Engineer: The target is bacterial thioredoxin: MSEIQLTDQNFQAEVLDEKTKPVLVDFWAAWCGPCQVQGPIIEQVAKEIGVKAKVGKLDVDANPQTAMAHGVMSIPTLVIYKNGKPVWRVSGLQQKEAILKELEANLN

The starting design is an 87-residue minibinder: SHNNNSLAQEPVMDGKNVGIKIRIRVNDKVYKYDIKSVNDTDKVEEAIKLLKETLKKYKDLSDIQRETLKRFIKMLKKVLKKLKALQ

This is the structural model for those sequences.
């Protein structure tokens, strides 16, 4: 499944109102070196998890309101939302297997 | 207000190799602090000062905005302490 480009305008509908499956969000910015490494990993996660989860990316420079409202202080930060609430949050570079494990734990 | 956010790249510390980028948005201005050395502690101190001044100046911040800025100050103080320990 392709990643969704999340924005301040669509975050509510795409993430918080998604009630049927978990949503993984990658908070990133272009100036962030580790984010450039995280991005391709998130692409692989999206491909492997398929339709079982929603995967999105949010550019915090273009979308500062969402990043602040959700308490994102450092990047990269990955958050899994389930039923509109964060259930897993981690900062720093994460490997594909760790992300998939957490997504799979939240598929129910 | 809504234009106040603060973000840091997650620290990369490999011995004395430091890669921390701090970006603080206050309304229409973005303040940039690039920490490339354990000796760049003054830059971290300047960032903390800016955040404290932002909290003091903007009385209409939401509770979430205030708490996020306070937590960011705490994170930067930990970064400062670690840099000083590595000097």
């Amino acid at each position: 499944m392709s990643e969704i480009q999340l924005t301040d305008q669509n975050f509510q509908a795409e993430v918080l109102d998604e009630k049927t499956k978990p949503v993984l969000v990658d908070f990133w910015a272009a100036w962030c070196g580790p984010c450039q490494v995280q991005g391709p990993i998130i692409e692989q996660v999206a491909k492997e998890i398929g339709v079982k989860a929603k995967v999105g990316k949010l550019d915090v420079d273009a979308n500062p309101q969402t990043a602040m409202a959700h308490g994102v202080m450092s990047i990269p930060t990955l958050v899994i939302y389930k039923n509109g609430k964060p259930v897993w949050r981690v900062s720093g570079l994460q490997q594909k297997e760790a992300i998939l494990k957490e997504l799979e734990a939240n598929l129910n | 207000s809504h234009n106040n956010n603060s973000l840091a790249q997650e620290p990369v510390m490999d011995g004395k190799n430091v890669g921390i980028k701090i970006r603080i948005r206050v309304n229409d201005k973005v303040y940039k602090y690039d920490i490339k050395s354990v000796n760049d502690t003054d830059k971290v101190e300047e960032a903390i000062k800016l955040l404290k001044e932002t909290l003091k100046k903007y009385k209409d911040l939401s509770d979430i905005q205030r708490e996020t800025l306070k937590r960011f100050i705490k994170m930067l103080k930990k970064v400062l302490k670690k840099l000083k320990a590595l000097q």

Where do they meet?

Analyst: All the structures and outcomes here come from computation, and none is measured. The binder's first strand lies along a target loop, with its Ala8 forming backbone hydrogen bonds to target Met73 and Ile75. Neighboring binder side chains reach target Trp31 through Pro34, Val60, Ser91 and Gly92. The binder's second helix covers target Met68, Ala69 and Met73.

Engineer: What happens with tyrosine in place of the binder's Ala8, tryptophan in place of Gln9 and tyrosine in place of Arg23?

Analyst: Predicted affinity decreases sharply. Originally, Ala8 pairs with the target backbone, Gln9 lies against target Cys32 and Pro34, and Arg23 rests on target Trp31. The variant has no reliable placement. Three aromatic rings may crowd the site, but their effects cannot be separated.

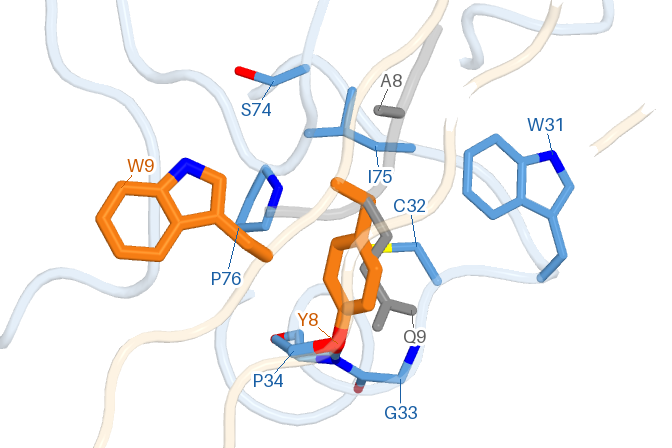
Tyrosine in place of Ala8 and tryptophan in place of Gln9 near target Trp31, Pro34 and Ile75, with old side chains gray, new ones orange and target residues blue. Throughout, dashed lines are the polar contacts of just the one model drawn; the discussion ignores those that don't recur across predictions.

Engineer: And aspartate in place of binder Glu10?

Analyst: Predicted affinity is essentially unchanged, so the start remains the incumbent, the design each step builds on. Glu10, in a loop, hydrogen-bonds to target Ser74 and touches Ser91 and Gly92. The shorter aspartate keeps only the Gly92 contact and the backbone bond to target Ile75, suggesting that the Ser74 bond is dispensable.

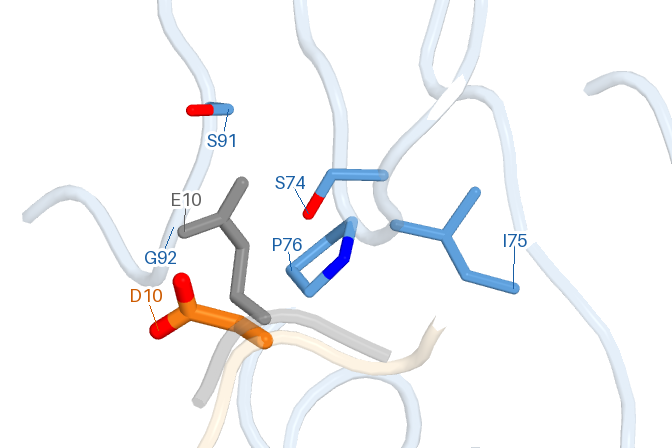
Aspartate in place of Glu10, beside target Ser74, Ile75 and Gly92.

Engineer: What about aspartate in place of Phe72, in the binder's second helix?

Analyst: The calculation disfavors it. The phenyl ring rests against target Met73, while the variant cannot be placed with confidence. A small charged group is probably a poor partner for that nonpolar side chain.

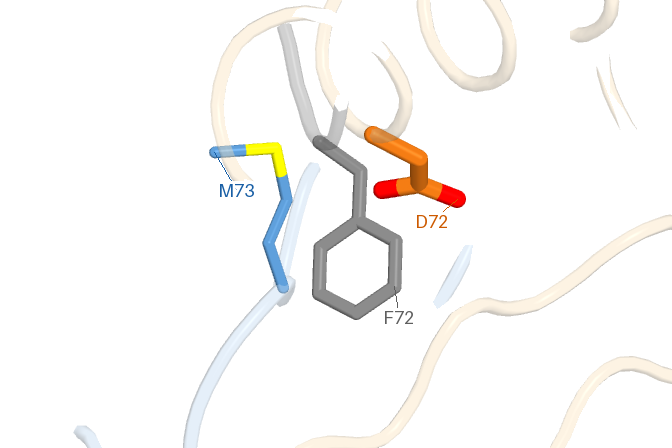
Aspartate in place of Phe72, with target Met73.

Engineer: Leucine in place of Val12, on the binder's second strand?

Analyst: Predicted affinity decreases steeply. Valine only grazes target Pro34, and leucine leaves the binding geometry uncertain. Valine's branched shape generally suits strands, but so slight a contact does not explain the loss.

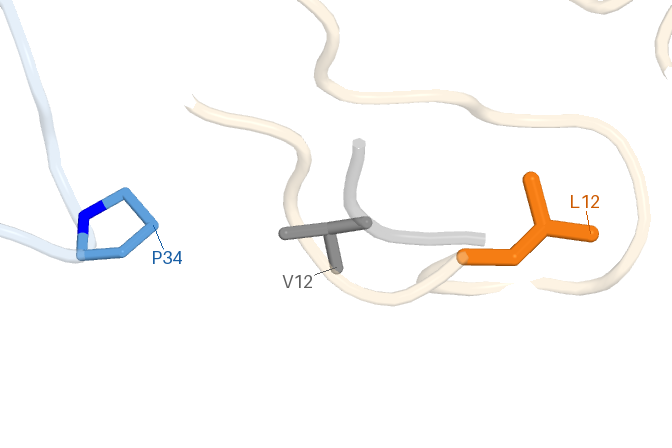
Leucine in place of Val12 near target Pro34, overlaid on the earlier pose.

Engineer: How does glutamine in place of binder Glu10 fare?

Analyst: It is strongly disfavored. Glutamate reaches target Ser74, Ser91 and Gly92, whereas its neutral counterpart, almost the same size, yields no dependable complex. The contacts do not reveal why.

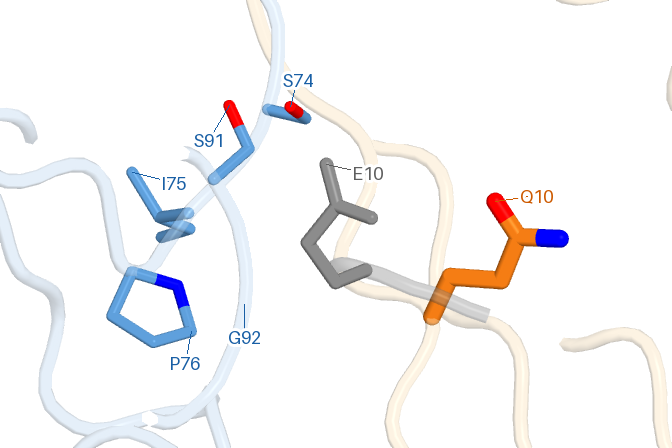
Glutamine in place of Glu10, laid onto the earlier pose by target Ser74, Ser91 and Gly92.

Engineer: And asparagine in place of that same Glu10?

Analyst: Again predicted affinity decreases greatly. With no trustworthy pose, even the backbone bond to target Ile75 is in doubt. Aspartate is equally short and is tolerated, so length alone is an unlikely cause.

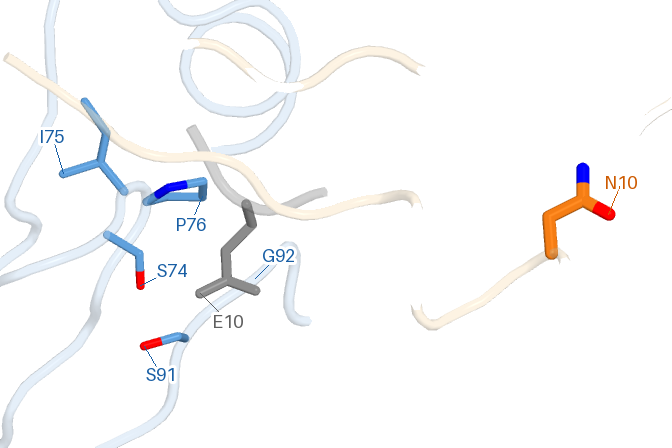
Asparagine in place of Glu10, superimposed on the earlier pose near target Ser74 and Ile75.

Engineer: What does phenylalanine in place of binder Gln9 do?

Analyst: It decreases predicted affinity. Glutamine sits against target Cys32 and Pro34 and hydrogen-bonds to the backbone of Gly33. A phenyl ring cannot make that bond and may fit poorly, though the variant's placement is too uncertain to tell.

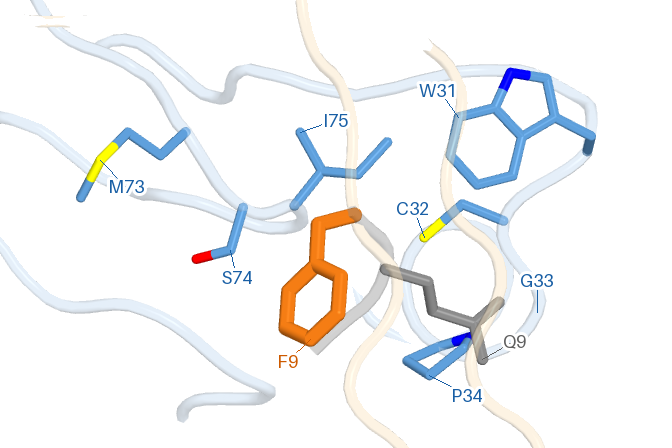
Phenylalanine in place of Gln9, by target Cys32, Gly33 and Pro34.

Engineer: Suppose the binder has leucine in place of His2, lysine in place of Glu10 and isoleucine in place of Thr68.

Analyst: That step is heavily disfavored and gives no convincing complex. Beforehand, His2 has no lasting target contact, Glu10 bonds to target Ser74, and Thr68 touches target Met68. The charge reversal at sensitive position 10 is a plausible cause, but it is not isolated.

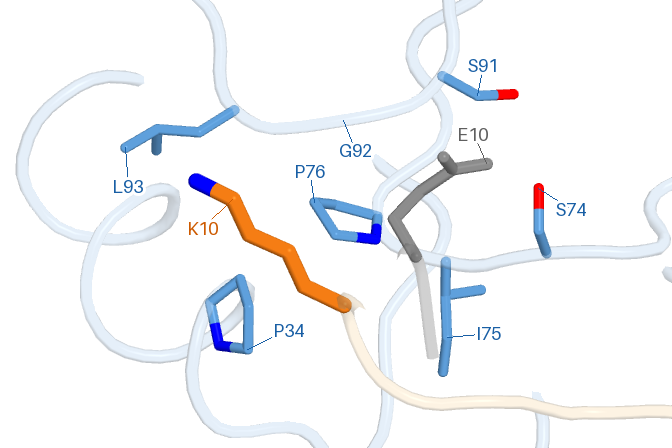
Lysine in place of Glu10, overlaid on the earlier pose near target Ser74, Ser91 and Gly92.

Engineer: How about asparagine in place of both binder Gln9 and Gln65, with valine in place of Leu69?

Analyst: The calculation shows no clear preference, so the start stays the incumbent. Asn9 keeps target Cys32 but loses Pro34 and the Gly33 bond. Asn65 still meets target Met68, while Val69 gives up a faint contact with it. Binder Glu10 also stops packing against target Ser74. Together, these losses seem to cost little.

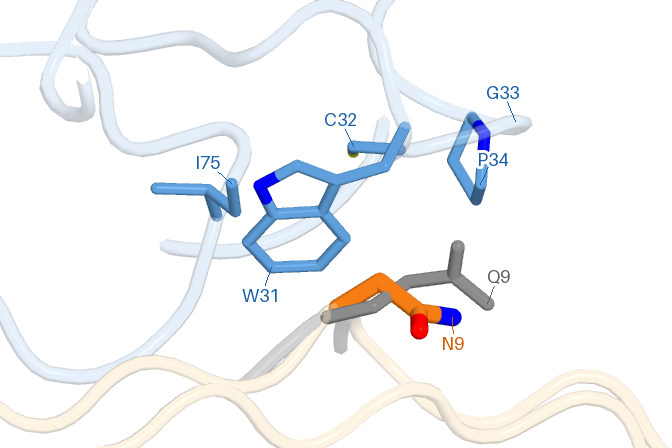
Asparagine in place of Gln9, near target Cys32, Gly33 and Pro34.

Engineer: Histidine in place of binder Thr68?

Analyst: Predicted affinity increases greatly, and this becomes the incumbent. From the second helix, threonine reaches only target Met68, while histidine spans Met68 and Met73. Binder Ile64 also gains target Met68, and binder Met75 gains target Met73, although Glu10 loses its packing against target Ser74. The flat ring probably offers both flexible methionines a broader surface.

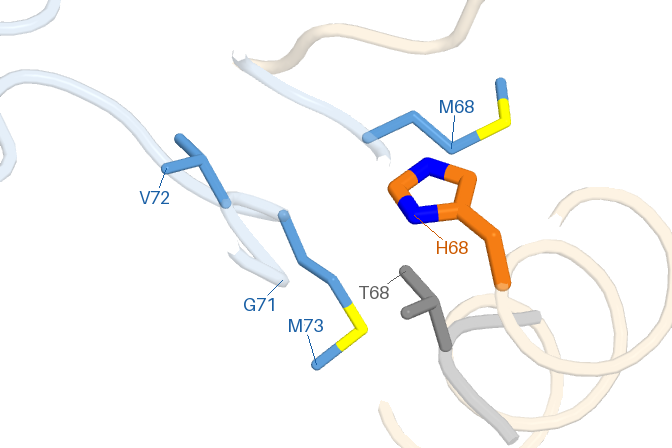
Histidine in place of Thr68, with target Met68 and Met73.

Engineer: On that background, what about methionine in place of binder Pro11?

Analyst: The mutation is disfavored. This loop proline has no persistent target contact, whereas methionine touches target Ser74 and makes a backbone bond to Ile75. Those gains do not explain the result. Proline's rigidity may help hold the loop in shape.

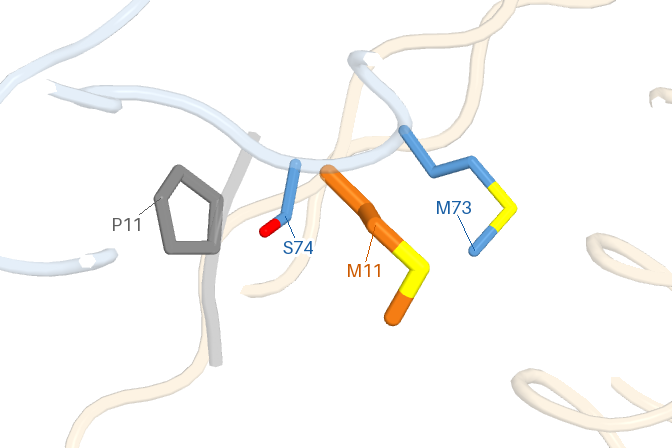
Methionine in place of Pro11 near target Met73 and Ser74, with the old binder laid onto the new pose.

Engineer: And phenylalanine in place of Leu7, on the binder's first strand?

Analyst: The calculation strongly favors it, and it is carried forward. In the outgoing incumbent, leucine merely brushes target Val72. Phenylalanine contacts target Trp31, Val60, Pro64, Ala67, Val72 and Met73, and binder Ile64 picks up target Ala69. The larger ring appears to fill a hydrophobic pocket that leucine only partly occupies.

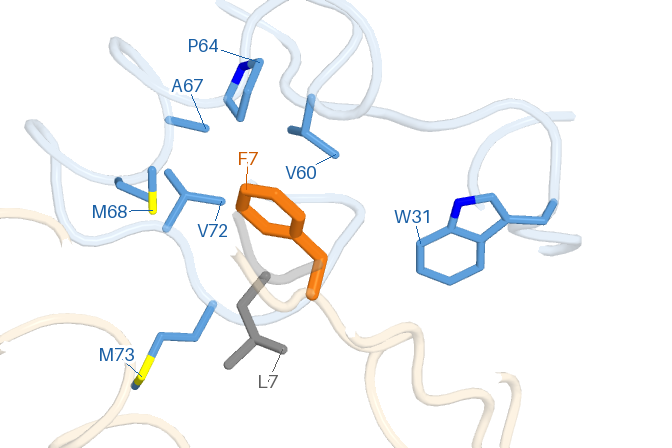
Phenylalanine in place of Leu7, among target Trp31, Val60, Pro64, Ala67 and Val72.

Engineer: What follows from leucine in place of binder Phe72?

Analyst: A decrease in predicted affinity. Leucine still touches target Met73, and binder Met75 gains target Ser74. However, binder Asn5 loses target Met68, Gln9 loses its bond to target Gly33, and Ile64 loses target Ala69. Since aspartate is disfavored too, the ring's shape may matter beyond its hydrophobicity.

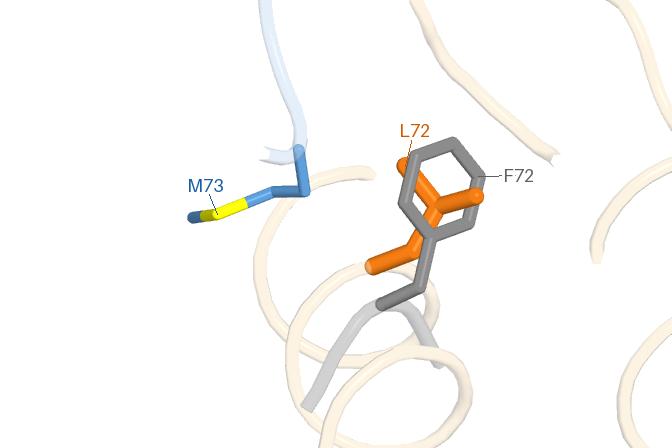
Leucine in place of Phe72, beside target Met73.

Engineer: Consider isoleucine in place of binder Phe7, lysine in place of Arg23 and serine in place of Gln65.

Analyst: Predicted affinity decreases sharply, and the binder shifts. Ile7 keeps only target Trp31 and Val60 from the ring's contacts, adding Ile75. Lys23 stays on target Trp31 and forms a salt bridge with Asp61, while Ser65 nearly loses target Met68. Binder Lys21 loses its bond to Trp31's backbone, and binder Asn5 and Ile64 lose packing. An underfilled pocket may contribute, and the salt bridge does not rescue the combination.

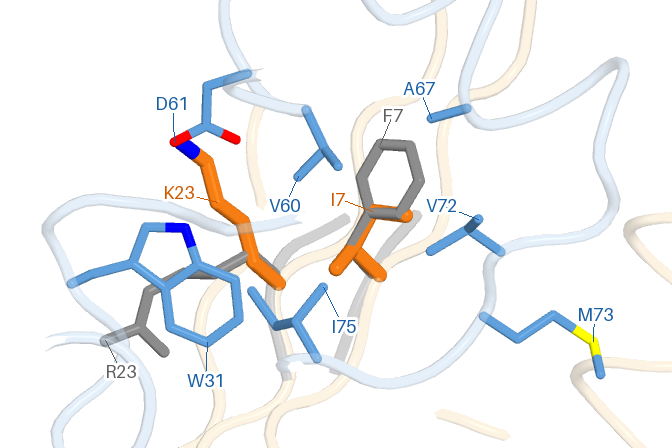
Isoleucine in place of Phe7 and lysine in place of Arg23, near target Trp31, Val60 and Asp61.

Engineer: What about isoleucine in place of both binder Asn4 and Met13, plus aspartate in place of Gly19?

Analyst: Predicted affinity increases, and all three join the incumbent. Position 4 skims target Met68 before and after, and the other two have no stable target contact, so the contacts offer no explanation. All lie in strands and might steady the binder's sheet, but none can be credited alone.

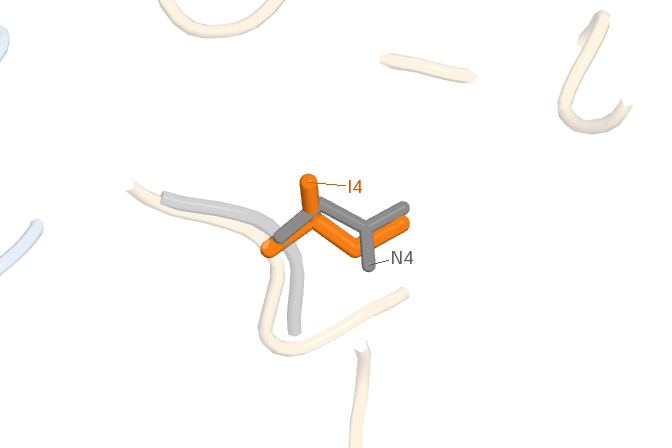
Isoleucine in place of Asn4, with no target residue near enough to draw.

Engineer: Tyrosine in place of binder Glu10?

Analyst: Predicted affinity holds about level, and the incumbent keeps glutamate. Tyrosine trades the hydrogen bond to target Ser74 for packing, retaining Ser91, Gly92 and the Ile75 backbone bond. Negative charge therefore seems unnecessary, at least in this background, and the losses with the amides remain unexplained.

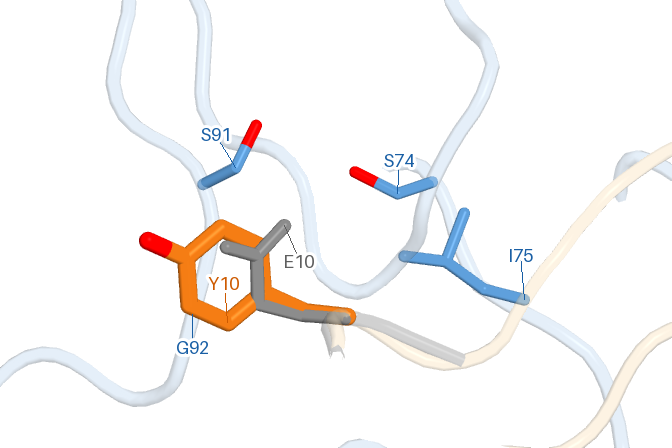
Tyrosine in place of Glu10, by target Ser74, Ile75, Ser91 and Gly92.

Engineer: And leucine in place of binder Phe7, isoleucine in place of Thr54 and lysine in place of Gln65?

Analyst: The calculation disfavors this step. Leu7 keeps target Trp31, Val60 and Val72 and adds Met73, but loses Pro64, Ala67 and Met68. Position 54, in the first helix, stays off the interface, and Lys65 still meets target Met68. Binder Gln9 gains target Cys32, while Asn5 and Ile64 lose target Pro64 and Ala69, respectively. Removing the ring is the likeliest cause, given the earlier single mutation there.

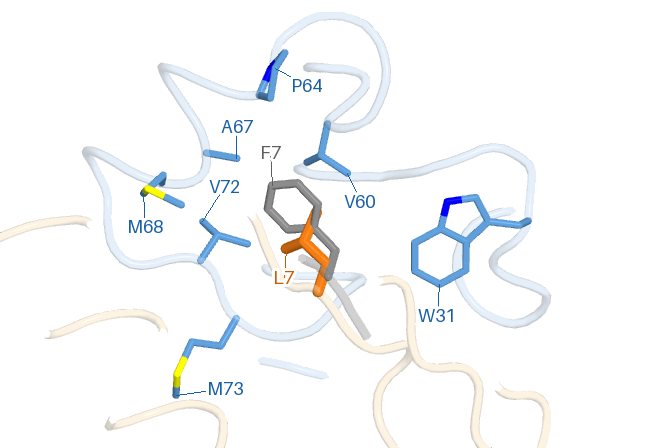
Leucine in place of Phe7, among target Trp31, Val60, Pro64 and Val72.

Engineer: Which design comes out best overall?

Analyst: The incumbent carrying Ile4, Phe7, Ile13, Asp19 and His68, whose predicted affinity is far above the start's: SHNINSFAQEPVIDGKNVDIKIRIRVNDKVYKYDIKSVNDTDKVEEAIKLLKETLKKYKDLSDIQREHLKRFIKMLKKVLKKLKALQ

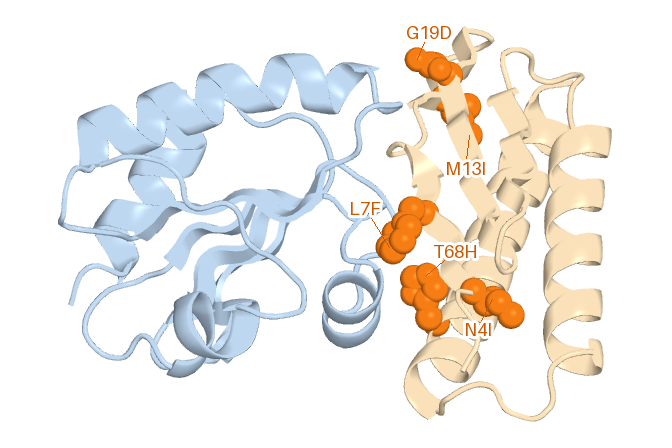
The final complex, with the target pale blue, the binder pale orange and side chains that differ from the start as orange spheres.

Engineer: So what does this target want from a binder?

Analyst: The predictions favor a strand that pairs with target Met73 and Ile75 through binder positions 8 and 10, with rings covering the nonpolar surface nearby. On the binder, that means phenylalanine at 7 for the pocket by target Trp31 and Val60, histidine at 68 across both target methionines, and phenylalanine at 72 against Met73. Position 9 accepts an amide side chain, and position 10 accepts glutamate, aspartate or tyrosine. Ile4, Ile13 and Asp19 are favored as a group.

The calculation argues against aliphatic replacements at 7, leucine or aspartate at 72, aromatics at 9, amides at 10, methionine at 11 and leucine at 12. An added contact or salt bridge does not by itself mean higher predicted affinity.